A nanobody against a YgjP-like metallopeptidase domain

A methionine near the end of a helix, with a proline and a valine from a loop close by, marked this site on the YgjP-like metallopeptidase domain-containing protein of Actinobacteria bacterium BACL2 MAG-121220-bin52. The binder was a 120-residue nanobody. All the structures and binding effects described here came from calculation, not from experiment.

Target sequence, possibly one domain of the protein: MGEEDLYKRSLELLAKYLPECPVKPASVTWRTMSERWGSCTTVERSIRISERLNGAPGYVLDYLLVHELIHLMIADHGPAFEALLARFELGKEASAYLEGYEAGVRAGN

Starting nanobody: QVQLQESGGGLVQAGGSLRLSCAASGSILVIVLYDWDRQAPGKQRELVATIIGEDGTIYADSVKGRFTISRDNAKNTVYLQMNSLKPEDTAVYYCNALVYNEDGGFTRYWGQGTQVTVSS

Predicted structure:
Amino acid sequence: MGEEDLYKRSLELLAKYLPECPVKPASVTWRTMSERWGSCTTVERSIRISERLNGAPGYVLDYLLVHELIHLMIADHGPAFEALLARFELGKEASAYLEGYEAGVRAGN
Amino acid sequence: QVQLQESGGGLVQAGGSLRLSCAASGSILVIVLYDWDRQAPGKQRELVATIIGEDGTIYADSVKGRFTISRDNAKNTVYLQMNSLKPEDTAVYYCNALVYNEDGGFTRYWGQGTQVTVSS
């Protein structure tokens, strides 16, 4: 999936899950990262998604996109953030996939 | 259960300054964002400025460089500093806020408005 498709998907998810958000991301890009699955620079409205997720199940990618899109409005992971993230129906499944991925990497080391 | 109260409006000569305040009270967990809107007689309400989180600001083109939105979270208050005022800025100014409430929901609340009149 290229970055143009990634950006288009982020706009679909923003409209579906975060209609209250008055801004759109300026960019959504793939990035090499090992410490986290994604990041958002709120002031720049820029979102980075780990390249490790390119080719992951669609619901996993969608979950991470929604997670980073929330950062357009909310910087910390407090109760308001969690309430917005809970709108995504497959959050538990996505979290389980990511935990399994991390456990597999640790076991392969 | 949340109330917004604007203050600081009034009559000012062109070129002058005013500072609007909007205090939020009630059952508030988090104020996600504040907007200032305005409505001039016979015109549609328009967005003037938004503050998202601590420092994410958006301004209408007509006010960029002249108006500054800011917030004080300890007081649950948003401000609009209006400099270099023009007769075209004459309007009722409304604040609104997107609030995360104790019931776990997100609700937008509106103030009653404050009149700003700029004489030429």

Residues are numbered sequentially along each chain, not by an antibody scheme. In the starting model, the nanobody's CDR1 placed Val30 against the target's Ala80, Val32 against Met73 and Leu33 against Pro22. From CDR2, Ile52 and Ile58 met the target's Val23, and Ile52 also reached Met73. In CDR3, Leu98 lay beside the target's Glu20, while Tyr100 and Phe106 covered a helical face made of Pro79, Ala80, Ala83 and Leu84. Each mutant was compared with the parent sequence, meaning the best design up to that point.

1. Due to V30L, the predicted interaction was reinforced. In CDR1, Val30 had rested on the target's Ala80, whereas the longer leucine only grazed it, so the contacts did not explain the gain. Leucine lacks valine's branch next to the backbone and may have suited the loop better. The mutation was carried forward.

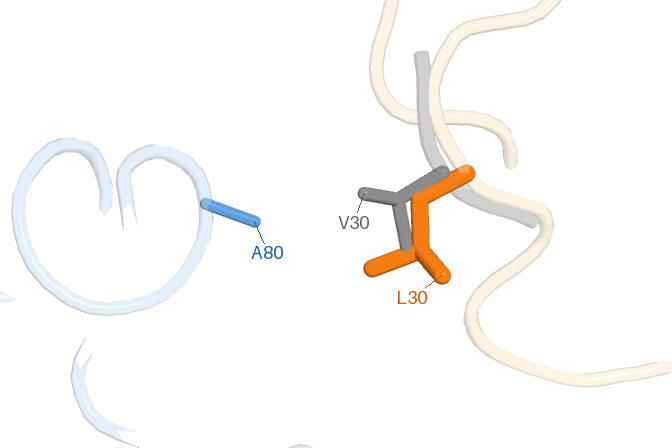
V30L near the target's Ala80, with the old side chain in gray, the new one in orange and target residues in blue. Throughout, dashed lines are the polar contacts of just the one model drawn; the description keeps to bonds found in a majority of the models.

2. Once L33I was made, the binder was predicted to grip the target more tightly than the parent sequence did. Both side chains at this CDR1 position lay against the target's Pro22. They are isomers, so the benefit probably came from shape, with isoleucine's earlier branch fitting better beside the proline ring. Ile33 was kept.

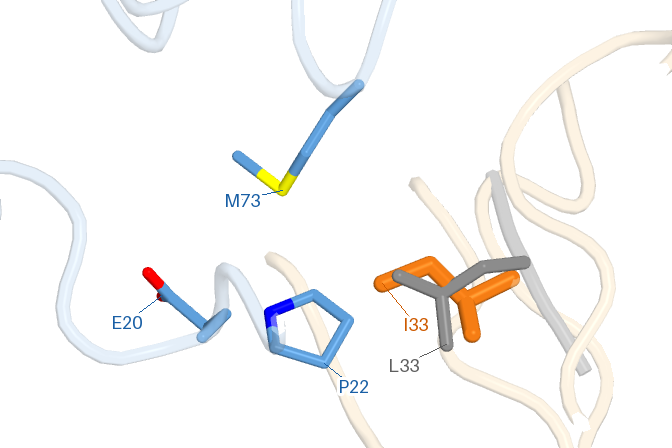
L33I with the target's Glu20, Pro22 and Met73.

3. I33K/F106D was a large loss for predicted binding. The binder's Ile33 had covered Pro22, and Phe106 had covered Ala80, Ala83 and Leu84, but the mutant could not be placed reliably on the target. Both mutations put a charge where a hydrophobic side chain had met nonpolar surface, and burying a charge without a partner is costly. Either or both could have been responsible, and neither was kept.

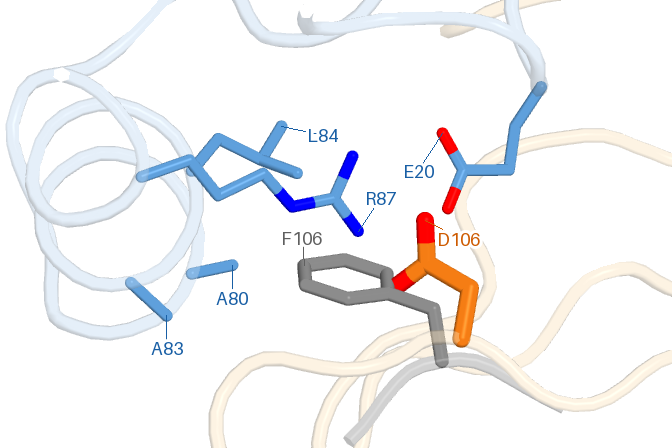
F106D laid onto the parent's pose, with the target's Glu20, Ala80, Ala83, Leu84 and Arg87.

4. Predicted affinity following V32I/F106I stayed about level with that of the parent sequence. In CDR1, Ile32 retained the contact with the target's Met73 and extended to Ile74, and the neighboring Ile33 now touched Met73 too. In CDR3, Ile106 held Leu84 but gave up the alanines that the phenyl ring had covered. A gain in one loop may have offset a loss in the other, although neither mutation was tested alone. The parent sequence stood.

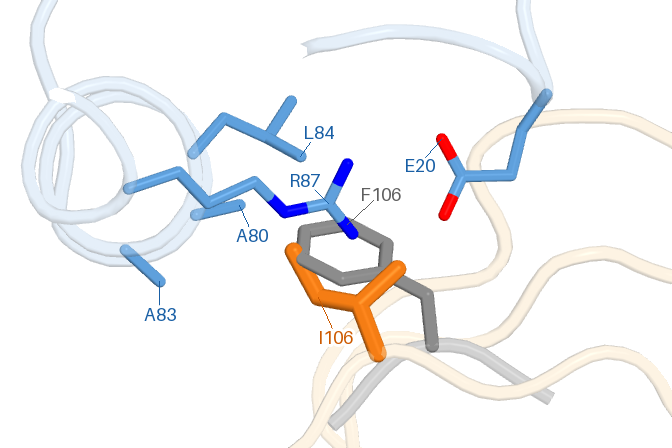
F106I with the target's Glu20, Ala80, Ala83, Leu84 and Arg87.

5. Due to Y100Q/G104P, the modelled interaction was severely undermined. Tyr100 had lain across the target's Pro79, Ala80 and Ala83, and Gly104 had just brushed Ala83; the mutant gave no dependable binding geometry. Glutamine offers no flat ring to lay over such small side chains, and proline restricts a backbone that glycine leaves free. The two CDR3 mutations could not be separated, and both were dropped.

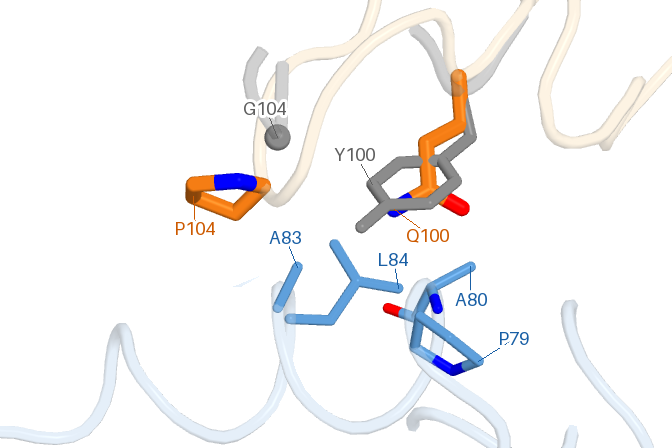
Y100Q/G104P laid onto the parent's pose, with the target's Pro79, Ala80, Ala83 and Leu84.

6. With G56I in place, the binder was expected to hold the target far more loosely than the parent sequence did. Gly56, in CDR2, had made no lasting contact. The isoleucine met the target's Arg87, but with the nanobody docked in a different way. That suggested that this CDR2 did not readily accommodate the extra bulk in the original arrangement. The mutation was not adopted.

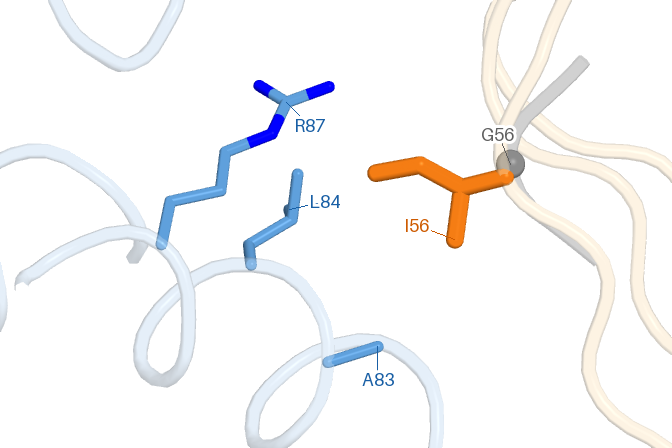
G56I with the parent laid onto the new pose, beside the target's Ala83, Leu84 and Arg87.

7. F106L was a heavy loss for computed binding. The phenyl ring had spanned the target's Ala80, Ala83 and Leu84, and with leucine no trustworthy complex emerged. Hydrophobicity alone was evidently not enough here. Since isoleucine had been tolerated alongside V32I, a ring was not strictly required either, and the exact shape or the accompanying mutation may have mattered. Phe106 stayed.

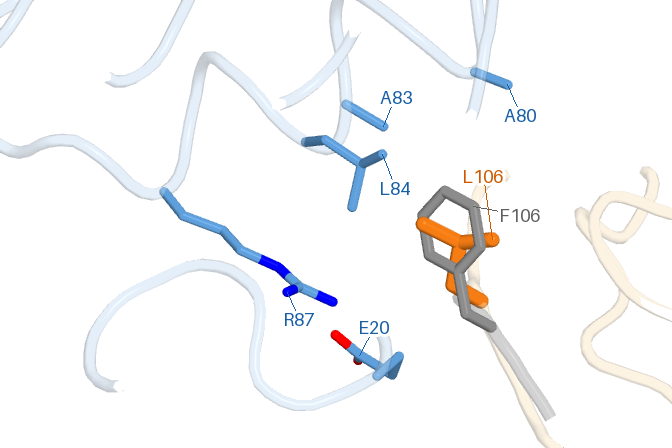
F106L with the target's Glu20, Ala80, Ala83, Leu84 and Arg87.

8. Relative to the parent sequence, predicted affinity increased following I52V/G105K. In CDR2, Val52 touched the target's Pro22, Val23 and Met73, just as Ile52 had in the parent, but with one carbon fewer. Position 105, in CDR3, made no stable contact as either glycine or lysine. Elsewhere, the binder's Leu30 gained a contact with Ile74, perhaps because the nanobody had settled a little differently. Neither mutation could be credited alone, and both were carried forward.

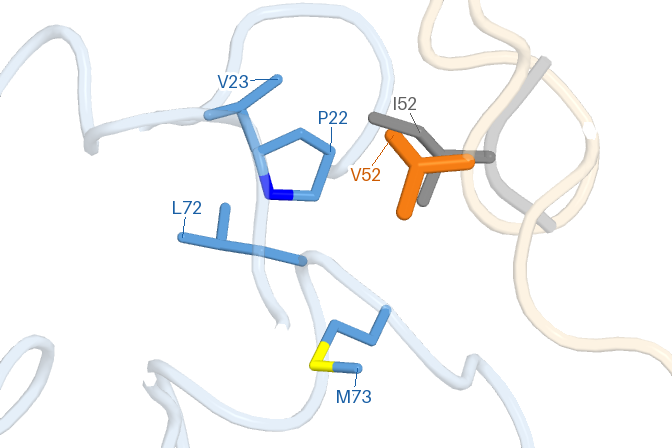
I52V with the target's Pro22, Val23, Leu72 and Met73.

9. Due to I33L, the predicted interaction was weakened. This reversion left the side chain against the target's Pro22, so the contacts again did not distinguish the isomers. Isoleucine had now been preferred in both directions and in two backgrounds, which supported a real preference in the models for its shape. Ile33 was retained.

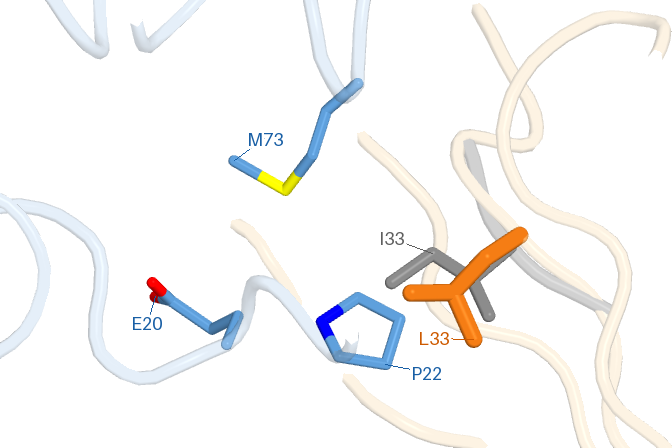
I33L with the target's Glu20, Pro22 and Met73.

10. Once I58V was made, the modelled grip was about as tight as that of the parent sequence. Ile58, in CDR2, had leaned on the target's Pro22 and Val23, and the shorter valine only skimmed them. Close contact from this position therefore seemed to contribute little. With nothing gained, Ile58 remained.

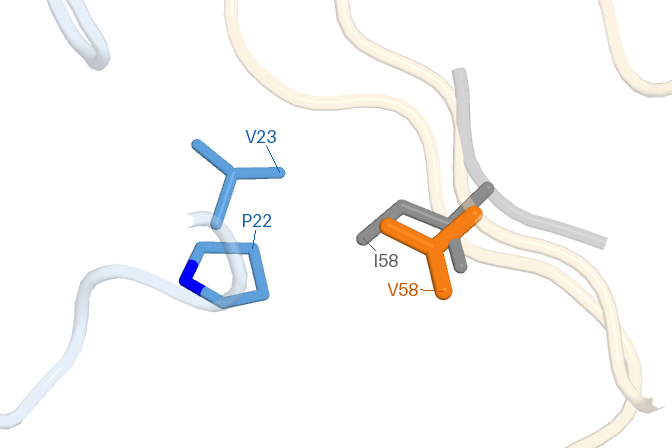
I58V with the target's Pro22 and Val23.

11. F106W was a major loss for predicted binding. Where phenylalanine had fitted over the target's Ala80, Ala83 and Leu84, tryptophan left the nanobody without a well-defined placement. The indole kept the aromatic character but was probably too large for the space. Taken with the leucine mutant, this pointed to a position sensitive to both size and shape, and Phe106 was again kept.

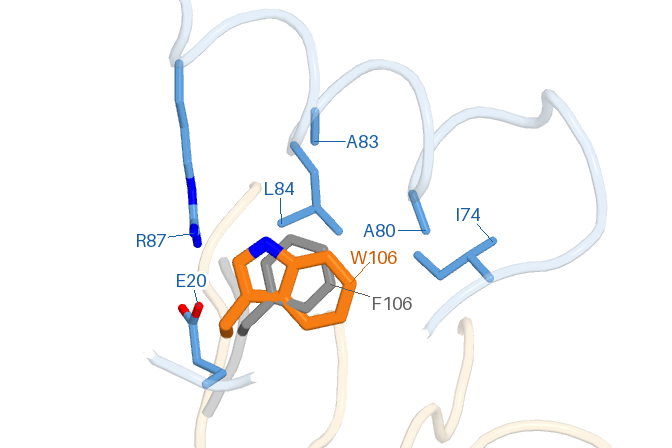
F106W laid onto the parent's pose, with the target's Glu20, Ile74, Ala80, Ala83, Leu84 and Arg87.

12. Computed affinity following G104T was maintained at about the level of the parent sequence. Threonine lost the glycine's glancing contact with the target's Ala83 and made no persistent one of its own. This CDR3 position thus did not need to be glycine, although that did not show whether proline had been harmless in mutant 5. The mutation was not taken up.

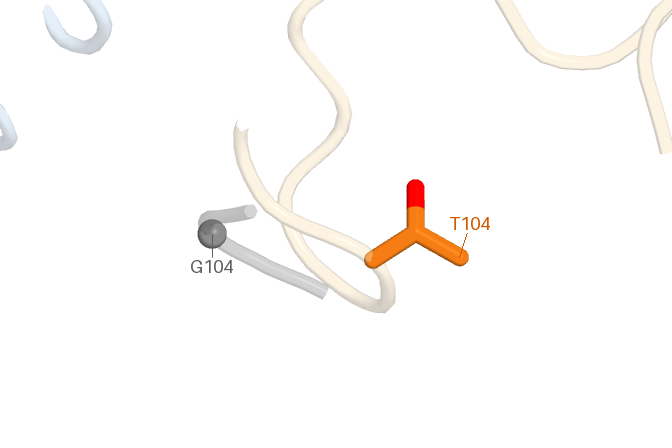
G104T with the parent laid onto the new pose and no target residue near enough to be drawn.

13. Due to L30Y, the modelled interaction was undermined. Leu30 had rested on the target's Ile74, and tyrosine kept that contact while adding Ala80. Touching more of the target did not help, possibly because the rigid ring or its hydroxyl sat poorly on this nonpolar patch. Leucine, intermediate in size between valine and tyrosine, remained in place.

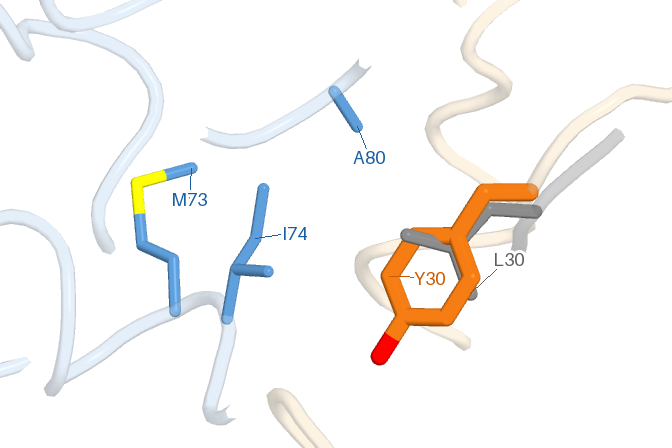
L30Y with the target's Met73, Ile74 and Ala80.

14. Once G56I was made on the current parent sequence, the binder was predicted to grip the target more tightly. Glycine had offered no steady contact, whereas isoleucine nestled against the target's Val23, Thr42, Arg45 and Leu72, presumably using the nonpolar parts of the threonine and arginine. The adjacent binder residue, Asp55, gained a hydrogen bond to Thr42, while Ile58 lost touch with Pro22. The same mutation had fared very badly in mutant 6, and the two parents differed only by I52V/G105K. The smaller Val52 may have made room within CDR2, though a role for Lys105 could not be excluded. Ile56 was carried forward.

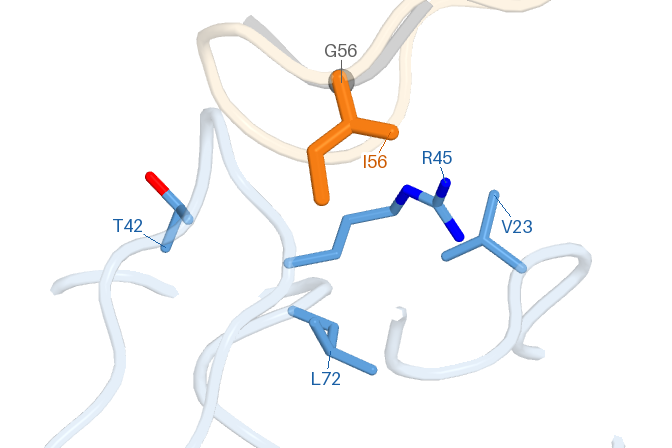
G56I with the target's Val23, Thr42, Arg45 and Leu72.

15. I56L/Y100I was a large loss for expected binding. Leu56 kept the target's Val23 and Arg45 but lost Thr42 and Leu72, and the hydrogen bond from Asp55 disappeared. Ile100 met Ala80 and Leu84, leaving Pro79 and Ala83, and the binder's Phe106 came off Ala80. CDR1 shifted too, with Leu29 and Leu30 reaching Ala80 and Val32 trading Met73 for Ile74. These new contacts apparently did not compensate for disturbing both CDR2 and CDR3. The damage could not be apportioned, and neither mutation was kept.

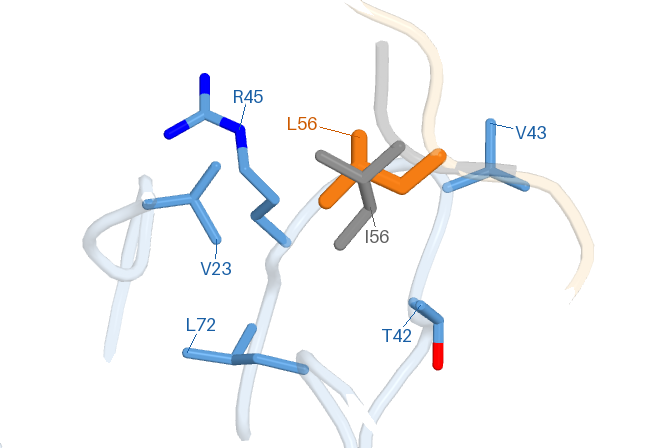
I56L with the target's Val23, Thr42, Val43, Arg45 and Leu72.

16. Against the parent sequence, predicted affinity fell sharply following Y100H. Tyrosine had covered the target's Pro79, Ala80 and Ala83, but the histidine ended up at Pro22, with the nanobody in a different orientation. Its smaller, more polar ring was probably a poor cover for that helical face. This mutant isolated the importance of Tyr100, which was retained.

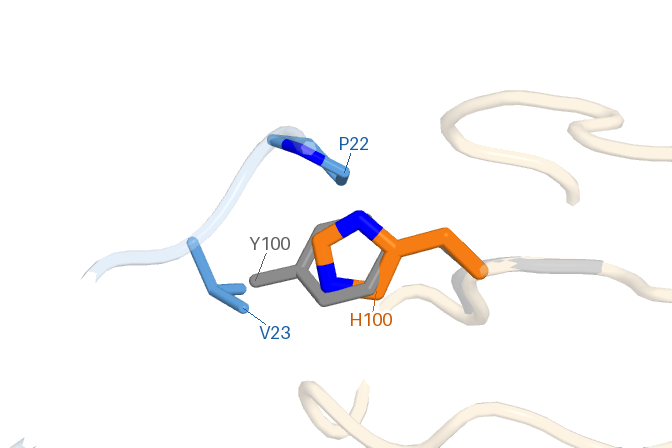
Y100H with the parent laid onto the new pose, beside the target's Pro22 and Val23.

17. E102G left the predicted interaction essentially undisturbed. Neither residue at this CDR3 position engaged the target consistently, and the binder's Leu30 picked up Ala80 without evident benefit. The glutamate's side chain and charge appeared dispensable, but the parent sequence was left as it was.

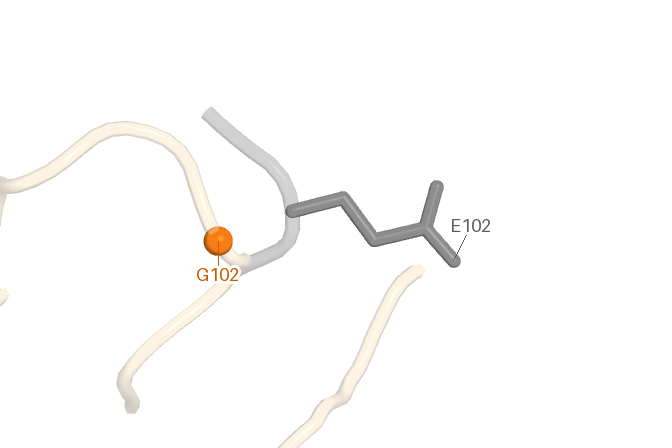
E102G, with no target residue near enough to be drawn.

18. Once D103S was made, the binder was predicted to hold the target much more loosely than the parent sequence did. Neither aspartate nor serine made a lasting contact with the target, so the interface gave no explanation. Aspartate often stabilizes turns by hydrogen bonding to nearby backbone, and it may have helped to shape CDR3 between Tyr100 and Phe106. Asp103 was kept.

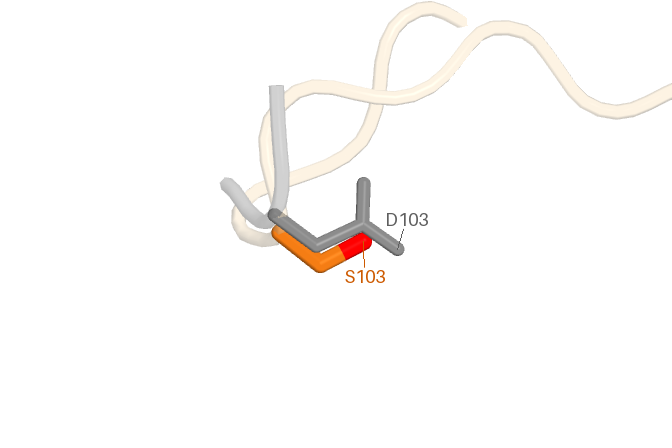
D103S with the parent laid onto the new pose and no target residue near enough to be drawn.

The best design overall was mutant 14, carrying V30L/L33I/I52V/G56I/G105K. It was predicted to bind far better than the starting nanobody, and its interface was modelled with confidence.

Final nanobody: QVQLQESGGGLVQAGGSLRLSCAASGSILLIVIYDWDRQAPGKQRELVATIVGEDITIYADSVKGRFTISRDNAKNTVYLQMNSLKPEDTAVYYCNALVYNEDGKFTRYWGQGTQVTVSS

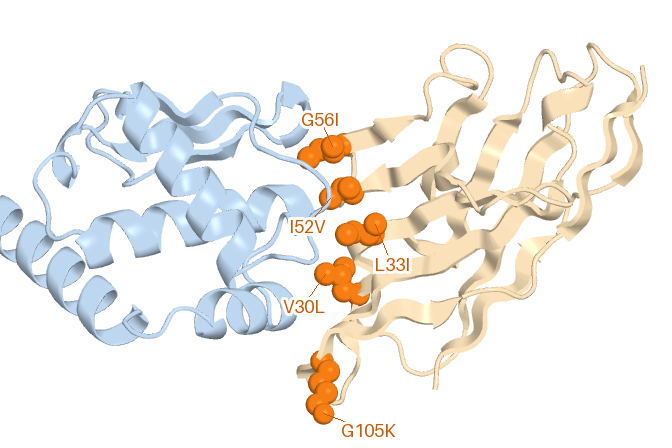
The whole final complex, with the target in pale blue, the binder in pale orange and side chains that differ from the start as orange spheres.

For this target, the predictions favored a largely hydrophobic binder with closely matched shapes. The helical face from Pro79 to Leu84 was best covered by the binder's Tyr100 and Phe106, the latter also reaching Ile74. The target's Pro22, Met73 and Ile74 suited aliphatic side chains: isoleucine at binder position 33, valine at 32 and leucine at 30. In CDR2, the models favored Ile56 against Val23, Thr42, Arg45 and Leu72, with Asp55 hydrogen bonded to Thr42, but only once Val52 and Lys105 were present. Positions 58, 102 and 104 tolerated the single substitutions tried. The predictions argued against replacing Tyr100, putting leucine or tryptophan at 106, enlarging 30 to tyrosine or placing charges together at 33 and 106. They also favored keeping Asp103, even though it made no steady contact with the target.